# A nanobody on the loops of an acyltransferase

The starting design was a nanobody modelled against a loop-rich face of UDP-3-O-[3-hydroxymyristoyl] glucosamine N-acyltransferase from Microbacteriaceae. Every structure and binding effect described here was computed, and nothing was measured.

Target sequence: MQKVYEDVESDAGEVTRYRKHGNGKGYVALKATAHATSEIVETAYVEPGAEIAAGVYIGAGSWIDRDAFVAAGAFIGSNVHIGRSASVGRSARIGSGSRIGDGVRVADGVRIPRDSVVQDDVLGEVARAA

Starting nanobody: QVQLQESGGGLVQAGGSLRLSCAAAGRTDSIFRMGWFRQAPGKEREFVGTMNLKYGITYYADSVKGRFIISRDNAKNTVYLQMNSLKPEDTAVYYCAALVPDDDGYDATDYWGQGTQVTVSS

Computed backbone of the complex, before any changes:
């Protein structure tokens, strides 16, 4: 019988149960949702309450934090952190190595350069590099 | 590498229709998405709409939703923008864009066409 779950304990002792996403080898919390057409690459994690819409790509090592929303068609590069309750717009592109702060909204079609630290909403402008 | 060539721009009266084409050449099998942006004089380039090429799923800016339709011809690696019910505020240079994941999978590169002018007169 194949193991279908992974339990991960935080430093604070909280245990979260994950399953591997059917499109890719990334982990999706049982209390998160991810559309079957979205690719979530190995070593990426989607935390409880997060929602990954259709046609999304999430690169290796990326971390989609609690209650974050990644809208349809978005491209999330490698080693990206999408903060708690942040939202990433449809067809947005988040460059690898970037960190999107908690509650930050990134509008549809916005392109965030690699290695950016984004702490304020980006509503249709080119994001600034950190 | 991907090269993009746009065509189909021009002058059209308000309420009219126009169809833009964007032909992709080069490593077209690695394109994640193709779509359209536009830039009016004195304004920032804005998102119009894109298509995820793996699944054919389209997304549109609110300002064009219901009036513009993106489609494709996979045999020719061409993406189209059908623009209906055109308004003077749709006047802009329209750019085709393609997002291509890098070979190492770490990041992605944007490729852009030269732009094609669309002018909508009253």
């Amino acid at each position: 019988m194949q193991k279908v779950y992974e339990d991960v304990e935080s430093d604070a002792g909280e245990v979260t149960r994950y399953r591997k996403h059917g499109n890719g080898k990334g982990y999706v919390a049982l209390k998160a949702t991810a559309h079957a057409t979205s690719e979530i690459v190995e070593t990426a994690y989607v935390e409880p309450g997060a929602e990954i819409a259709a046609g999304v790509y999430i690169g290796a090592g990326s971390w989609i934090d609690r209650d974050a929303f990644v809208a349809a068609g978005a491209f999330i590069g490698s080693n990206v952190h999408i903060g708690r309750s942040a939202s990433v717009g449809r067809s947005a592109r988040i460059g690898s190595g970037s960190r999107i702060g908690d509650g930050v909204r990134v509008a549809d079609g916005v392109r965030i350069p690699r290695d950016s630290v984004v702490q304020d909403d980006v509503l249709g402008e080119v994001a600034r590099a950190a | 590498q991907v090269q993009l060539q746009e065509s189909g721009g021009g002058l059209v009266q308000a309420g009219g229709s126009l169809r833009l084409s964007c032909a992709a050449a080069g490593r077209t099998d690695s394109i994640f998405r193709m779509g359209w942006f536009r830039q009016a004089p004195g304004k920032e380039r804005e998102f119009v709409g894109t298509m995820n090429l793996k699944y054919g799923i389209t997304y549109y800016a609110d300002s064009v939703k219901g009036r513009f339709i993106i489609s494709r011809d996979n045999a020719k690696n061409t993406v189209y923008l059908q623009m209906n019910s055109l308004k003077p505020e749709d006047t802009a240079v329209y750019y085709c864009a393609a997002l291509v994941p890098d070979d190492d999978g770490y990041d992605a590169t944007d490729y852009w066409g030269q732009g094609t002018q669309v002018t909508v007169s009253s």

Residues are numbered sequentially along each chain, without an antibody numbering scheme. The nanobody's F32, L99, P101 and A108 gathered around the target's F75, while its D107 and D110 paired with target arginines R93, R111 and R114. CDR2 ran from the target's N23 across to S91, and the framework added contacts around the target's R90 and G109.

Each mutant carried one replacement and was compared with the baseline, the best design up to that point.

## The aromatic patch and the CDR2 edge

The first mutant, P101->Y in CDR3, was predicted to diminish binding sharply. Proline had rested against the target's F75, but with tyrosine the complex could not be modelled reliably. Losing proline's rigidity may have unsettled the loop in this sequence, though no contacts were available to confirm that.

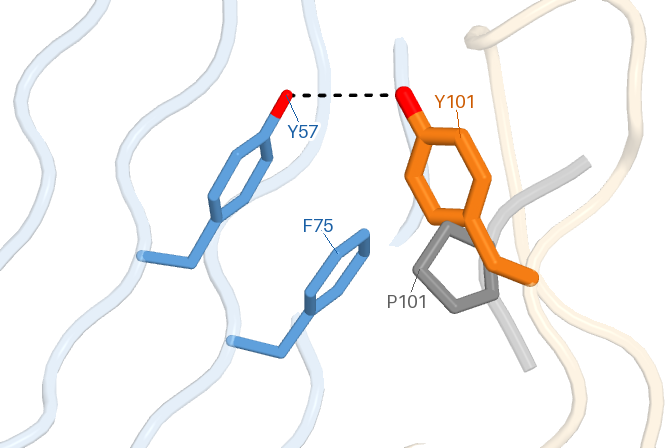
P101->Y beside target Y57 and F75, with the old side chain in gray, the new one in orange and target residues in blue. Each close-up shows one of several predicted models, with close polar atoms joined by dashes; a bond that most other predictions lack is treated as absent in the text.

With Y59->Q in CDR2, the modelled interface improved. Tyrosine had hydrogen-bonded to the backbone of the target's A54 and lain against A72 and G73. Glutamine kept only the A72 contact, so the contacts alone did not explain the gain. A slimmer, more flexible side chain may have suited this stretch of small residues. Q59 entered the baseline.

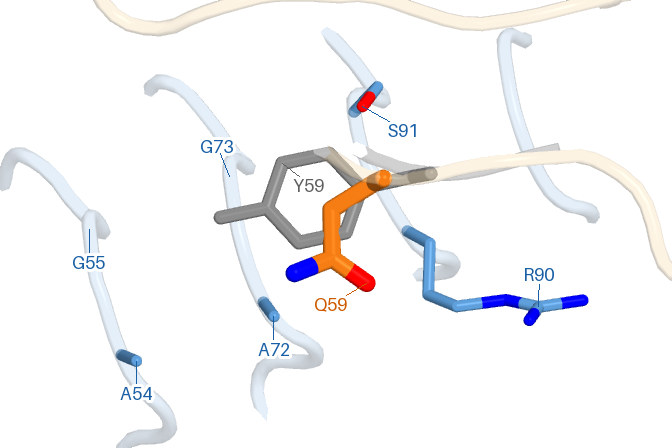
Y59->Q with target A54, G55, A72, G73, R90 and S91.

## Along CDR3 and CDR2

The modelled interface deteriorated with Y106->W in CDR3. Tyrosine had nestled against the target's S78 and S96. Tryptophan leaned on S78 and N79 instead, and although some hydrogen bonds survived, the one linking its backbone to that of S78 did not. The nanobody's P101 also lost touch with F75, suggesting that the larger ring displaced the loop.

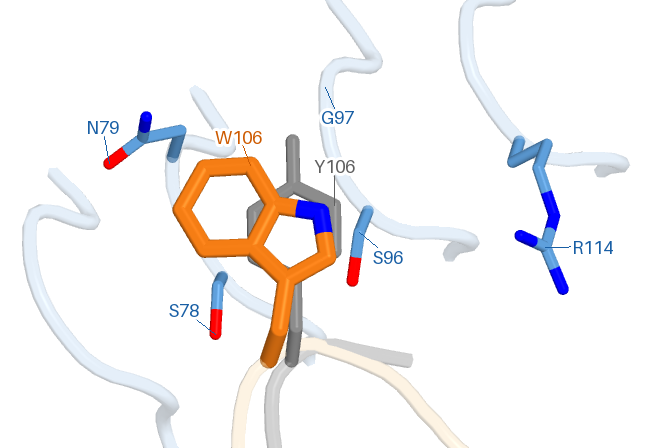
Y106->W with target S78, N79, S96, G97 and R114.

N52->H in CDR2 left predicted binding about the same. Asparagine had only grazed the target's G55, and histidine sat against it more fully. Extra contact with a glycine apparently offered little, and N52 stayed.

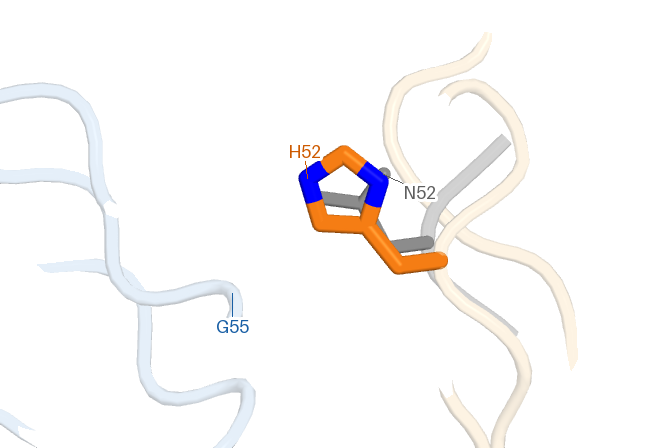
N52->H next to target G55.

P101->Y was tried again, now alongside Q59, and this time it was predicted to boost binding. Where proline had reached only the target's F75, tyrosine covered both Y57 and F75, a natural setting for an aromatic ring. That seemed to outweigh the loss of backbone hydrogen bonds from the nanobody's G105 and Y106 to S78, and of the salt bridge from its D110 to R93.

Y101 joined the baseline. Only position 59 distinguished this mutant from the first, so the effect of tyrosine appeared to depend on the surrounding sequence.

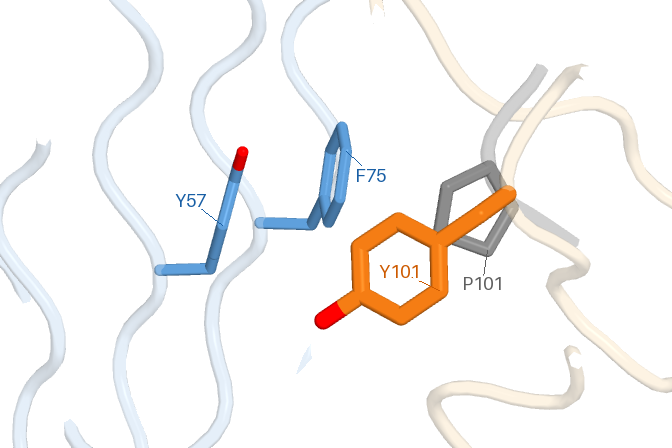
P101->Y with target Y57 and F75.

When N52->H was repeated on this baseline, the modelled interface deteriorated severely. Asparagine had again made only glancing contact with the target's G55, but the histidine mutant had no dependable binding orientation. Histidine had been tolerated alongside P101, so it may have been incompatible with Y101, for reasons the contacts did not reveal.

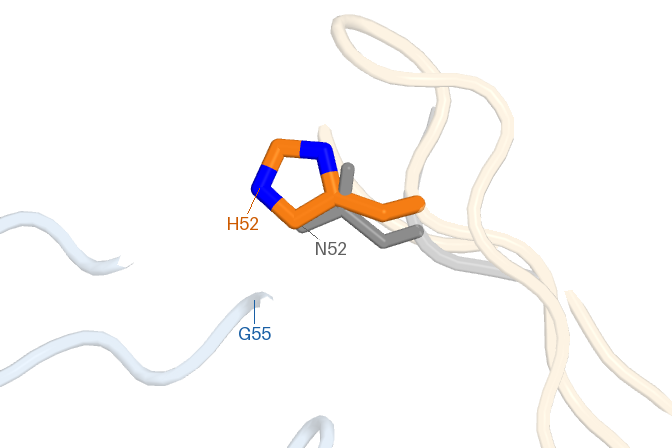
N52->H near target G55.

K54->Y, also in CDR2, was predicted to weaken binding greatly. Lysine had just brushed the target's N23, and the mutant could not be placed with confidence. So light a contact hardly explained the drop, although removing a positive charge near the target's E39 may have contributed.

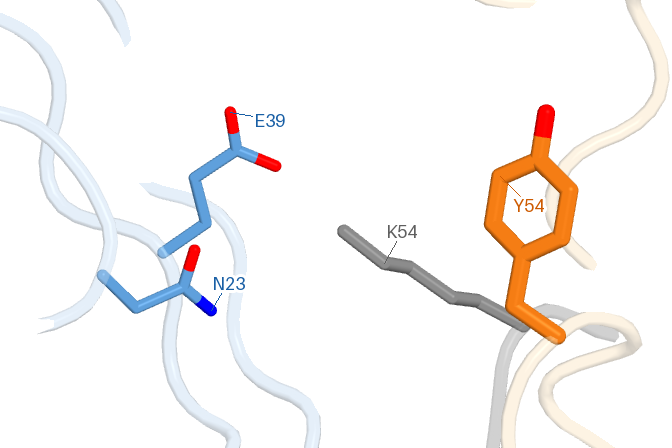
K54->Y laid onto the earlier design's pose, with target N23 and E39.

## Around the arginines and F75

D110->E in CDR3 brought a large deterioration in the modelled interface. Aspartate had lain against the target's R111 and formed a salt bridge with it, whereas glutamate yielded no reliable complex. Since the charge was unchanged, the extra length of the side chain was a plausible cause.

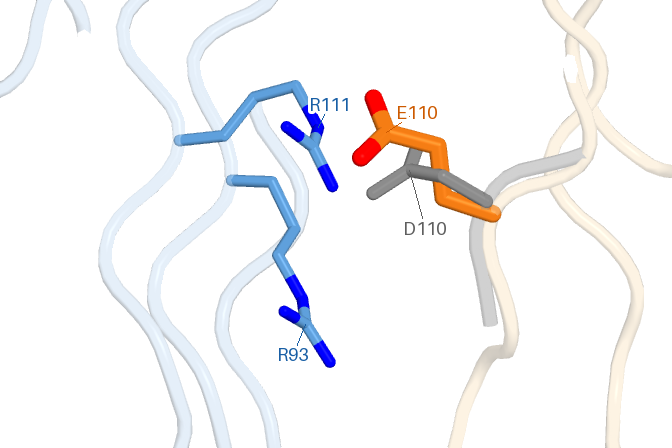
D110->E laid onto the earlier design's pose, with target R93 and R111.

Predicted binding held steady with Y101->M. Methionine covered the target's Y57 and F75 just as tyrosine had, suggesting that a sizeable hydrophobic side chain could serve without a ring. Elsewhere in the nanobody, N52 gained a hydrogen bond to the G55 backbone and Y106 recovered its backbone pairing with S78, while Q59 lost a contact with R90. Y101 was retained.

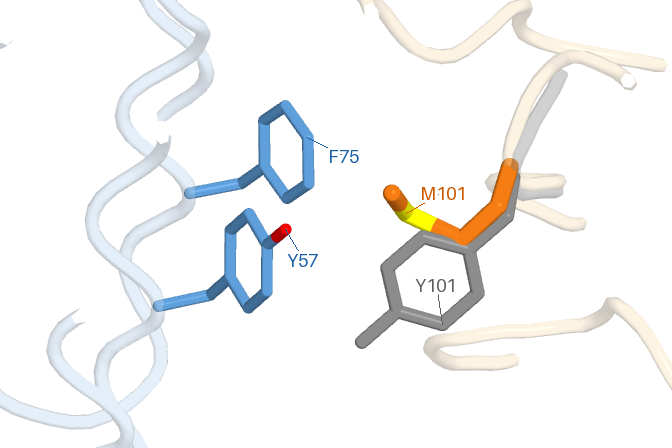
Y101->M with target Y57 and F75.

T50->L in CDR2 was predicted to diminish binding. Threonine had both touched the target's S91 and hydrogen-bonded to it; leucine kept the contact but had no hydroxyl to offer. The nanobody's R33 also left S91 and A92 for the backbones of G55 and A74, and its F37 met R111. The small polar residue seemed the better partner for serine.

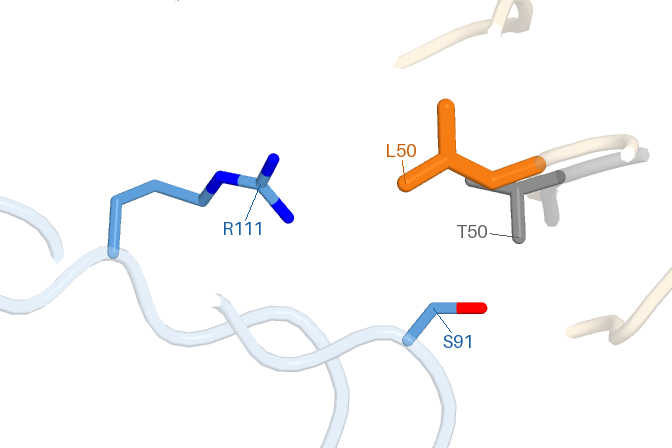
T50->L with target S91 and R111.

The modelled interface deteriorated steeply with A108->Y in CDR3. Alanine had tucked against the target's F75 while its backbone hydrogen-bonded to R93. No trustworthy arrangement emerged for tyrosine, which probably needed more room than those neighbors allowed.

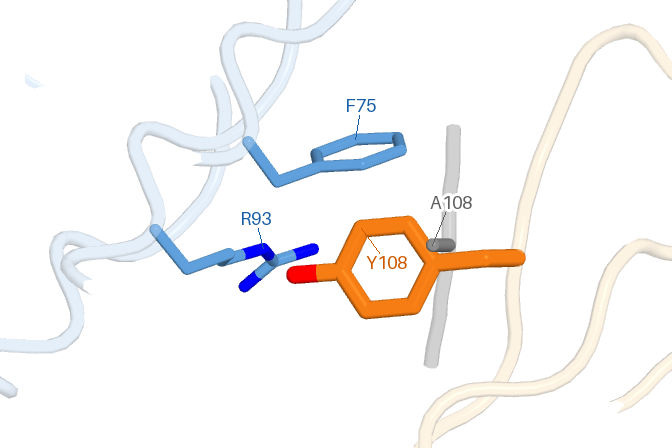
A108->Y laid onto the earlier design's pose, with target F75 and R93.

Next door, D107->Y was predicted to diminish binding drastically. Aspartate had formed salt bridges with the target's R93 and R114 and hydrogen-bonded to S96, including its backbone. The mutant's position on the target was uncertain, but a bulky, neutral ring was unlikely to replace a compact negative charge between arginines.

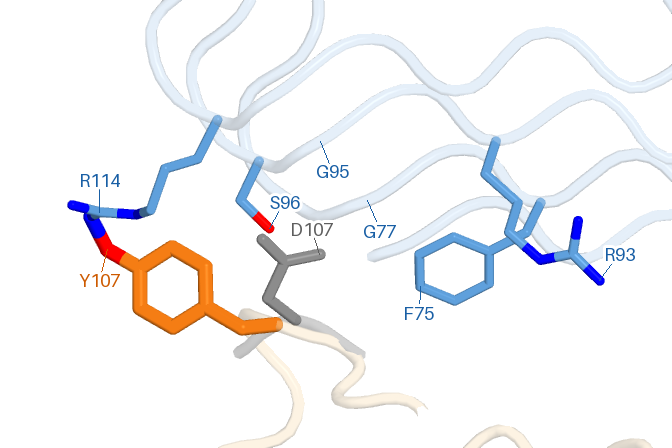
D107->Y with target F75, G77, R93, G95, S96 and R114.

## CDR1 and the neighboring loops

With R33->S in CDR1, the modelled interface improved greatly. Arginine had pressed against the target's S91 and hydrogen-bonded to the backbones of G73, S91 and A92. Serine made no lasting contact at all. Meanwhile the nanobody's F37 gained contact with R111 as D110 and W112 stopped packing against it, and N52 hydrogen-bonded to the G55 backbone.

One possible explanation is that fitting a long, positive side chain near the target's R93 cost more than its hydrogen bonds returned. S33 was carried into the baseline.

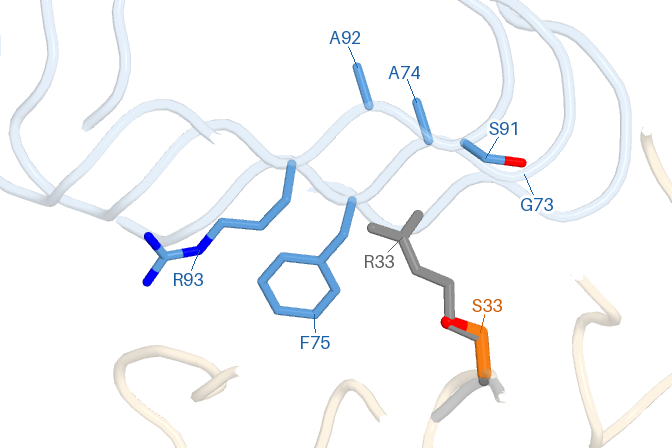
R33->S with target G73, A74, F75, S91, A92 and R93.

N52->D made no appreciable difference to predicted binding. Asparagine's hydrogen bond to the target's G55 backbone disappeared, and aspartate found no regular partner. The nanobody's R45 gained contact with E125, while its F32 lost contact with A74. The G55 bond thus seemed dispensable, and the baseline kept N52.

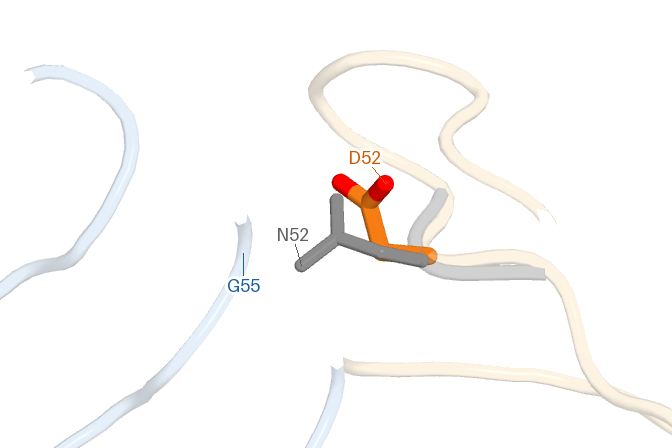
N52->D beside target G55.

Y101->F likewise left the modelled interface about as good as before. Phenylalanine lay across the target's Y57 and F75 as tyrosine had, although the nanobody's F32 again slipped off A74. Tyrosine's hydroxyl evidently added little, and the baseline was unchanged.

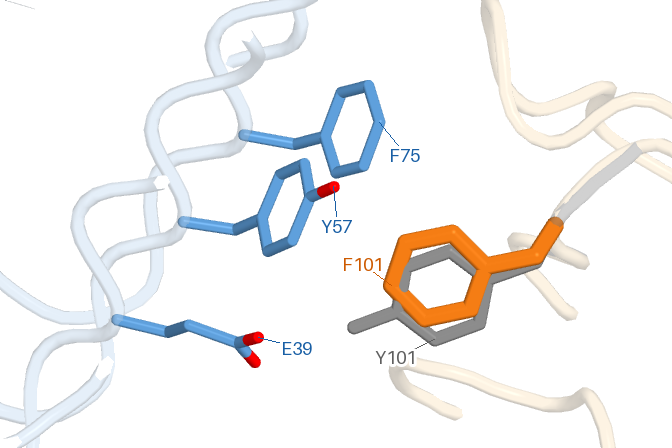
Y101->F with target E39, Y57 and F75.

## What this surface asks of a binder

The best design combined R33->S, Y59->Q and P101->Y. Its interface was modelled with confidence, and its predicted binding was far better than that of the start.

Final nanobody: QVQLQESGGGLVQAGGSLRLSCAAAGRTDSIFSMGWFRQAPGKEREFVGTMNLKYGITQYADSVKGRFIISRDNAKNTVYLQMNSLKPEDTAVYYCAALVYDDDGYDATDYWGQGTQVTVSS

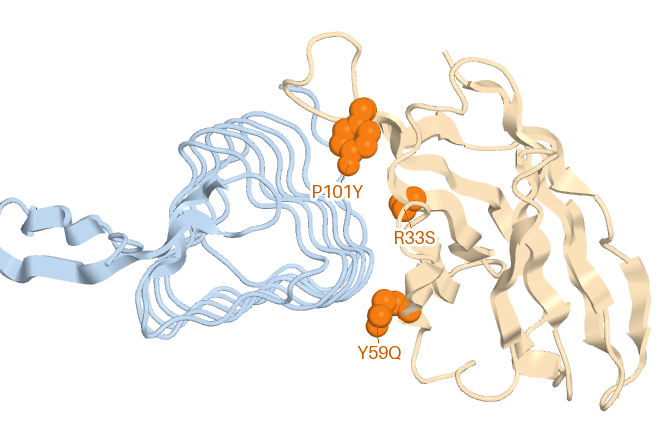
The whole final complex, with the target in pale blue, the nanobody in pale orange and side chains that differ from the start as orange spheres.

The predictions favored hydrophobic cover for the target's Y57 and F75, supplied by the nanobody's F32, L99 and position 101. With Q59 present, tyrosine beat proline at 101, and methionine or phenylalanine did about as well as tyrosine. Beside that patch, position 108 did far better with little alanine than with tyrosine.

Against the target's arginines, the predictions favored aspartates: D107 for R93 and R114, and D110 for R111. Near the target's small loop residues, they preferred modest polar side chains, namely S33, T50 and Q59, and they preferred tyrosine to tryptophan at 106. The framework's F37, F47 and D62 also contacted the target, but were never varied.

The choices to avoid, on these predictions, were arginine at 33, leucine at 50, glutamate at 110, tyrosine at 54, 107 or 108, and histidine at 52 alongside Y101. Fit seemed to matter more than added contact, and a replacement's effect in one sequence did not always carry over to another.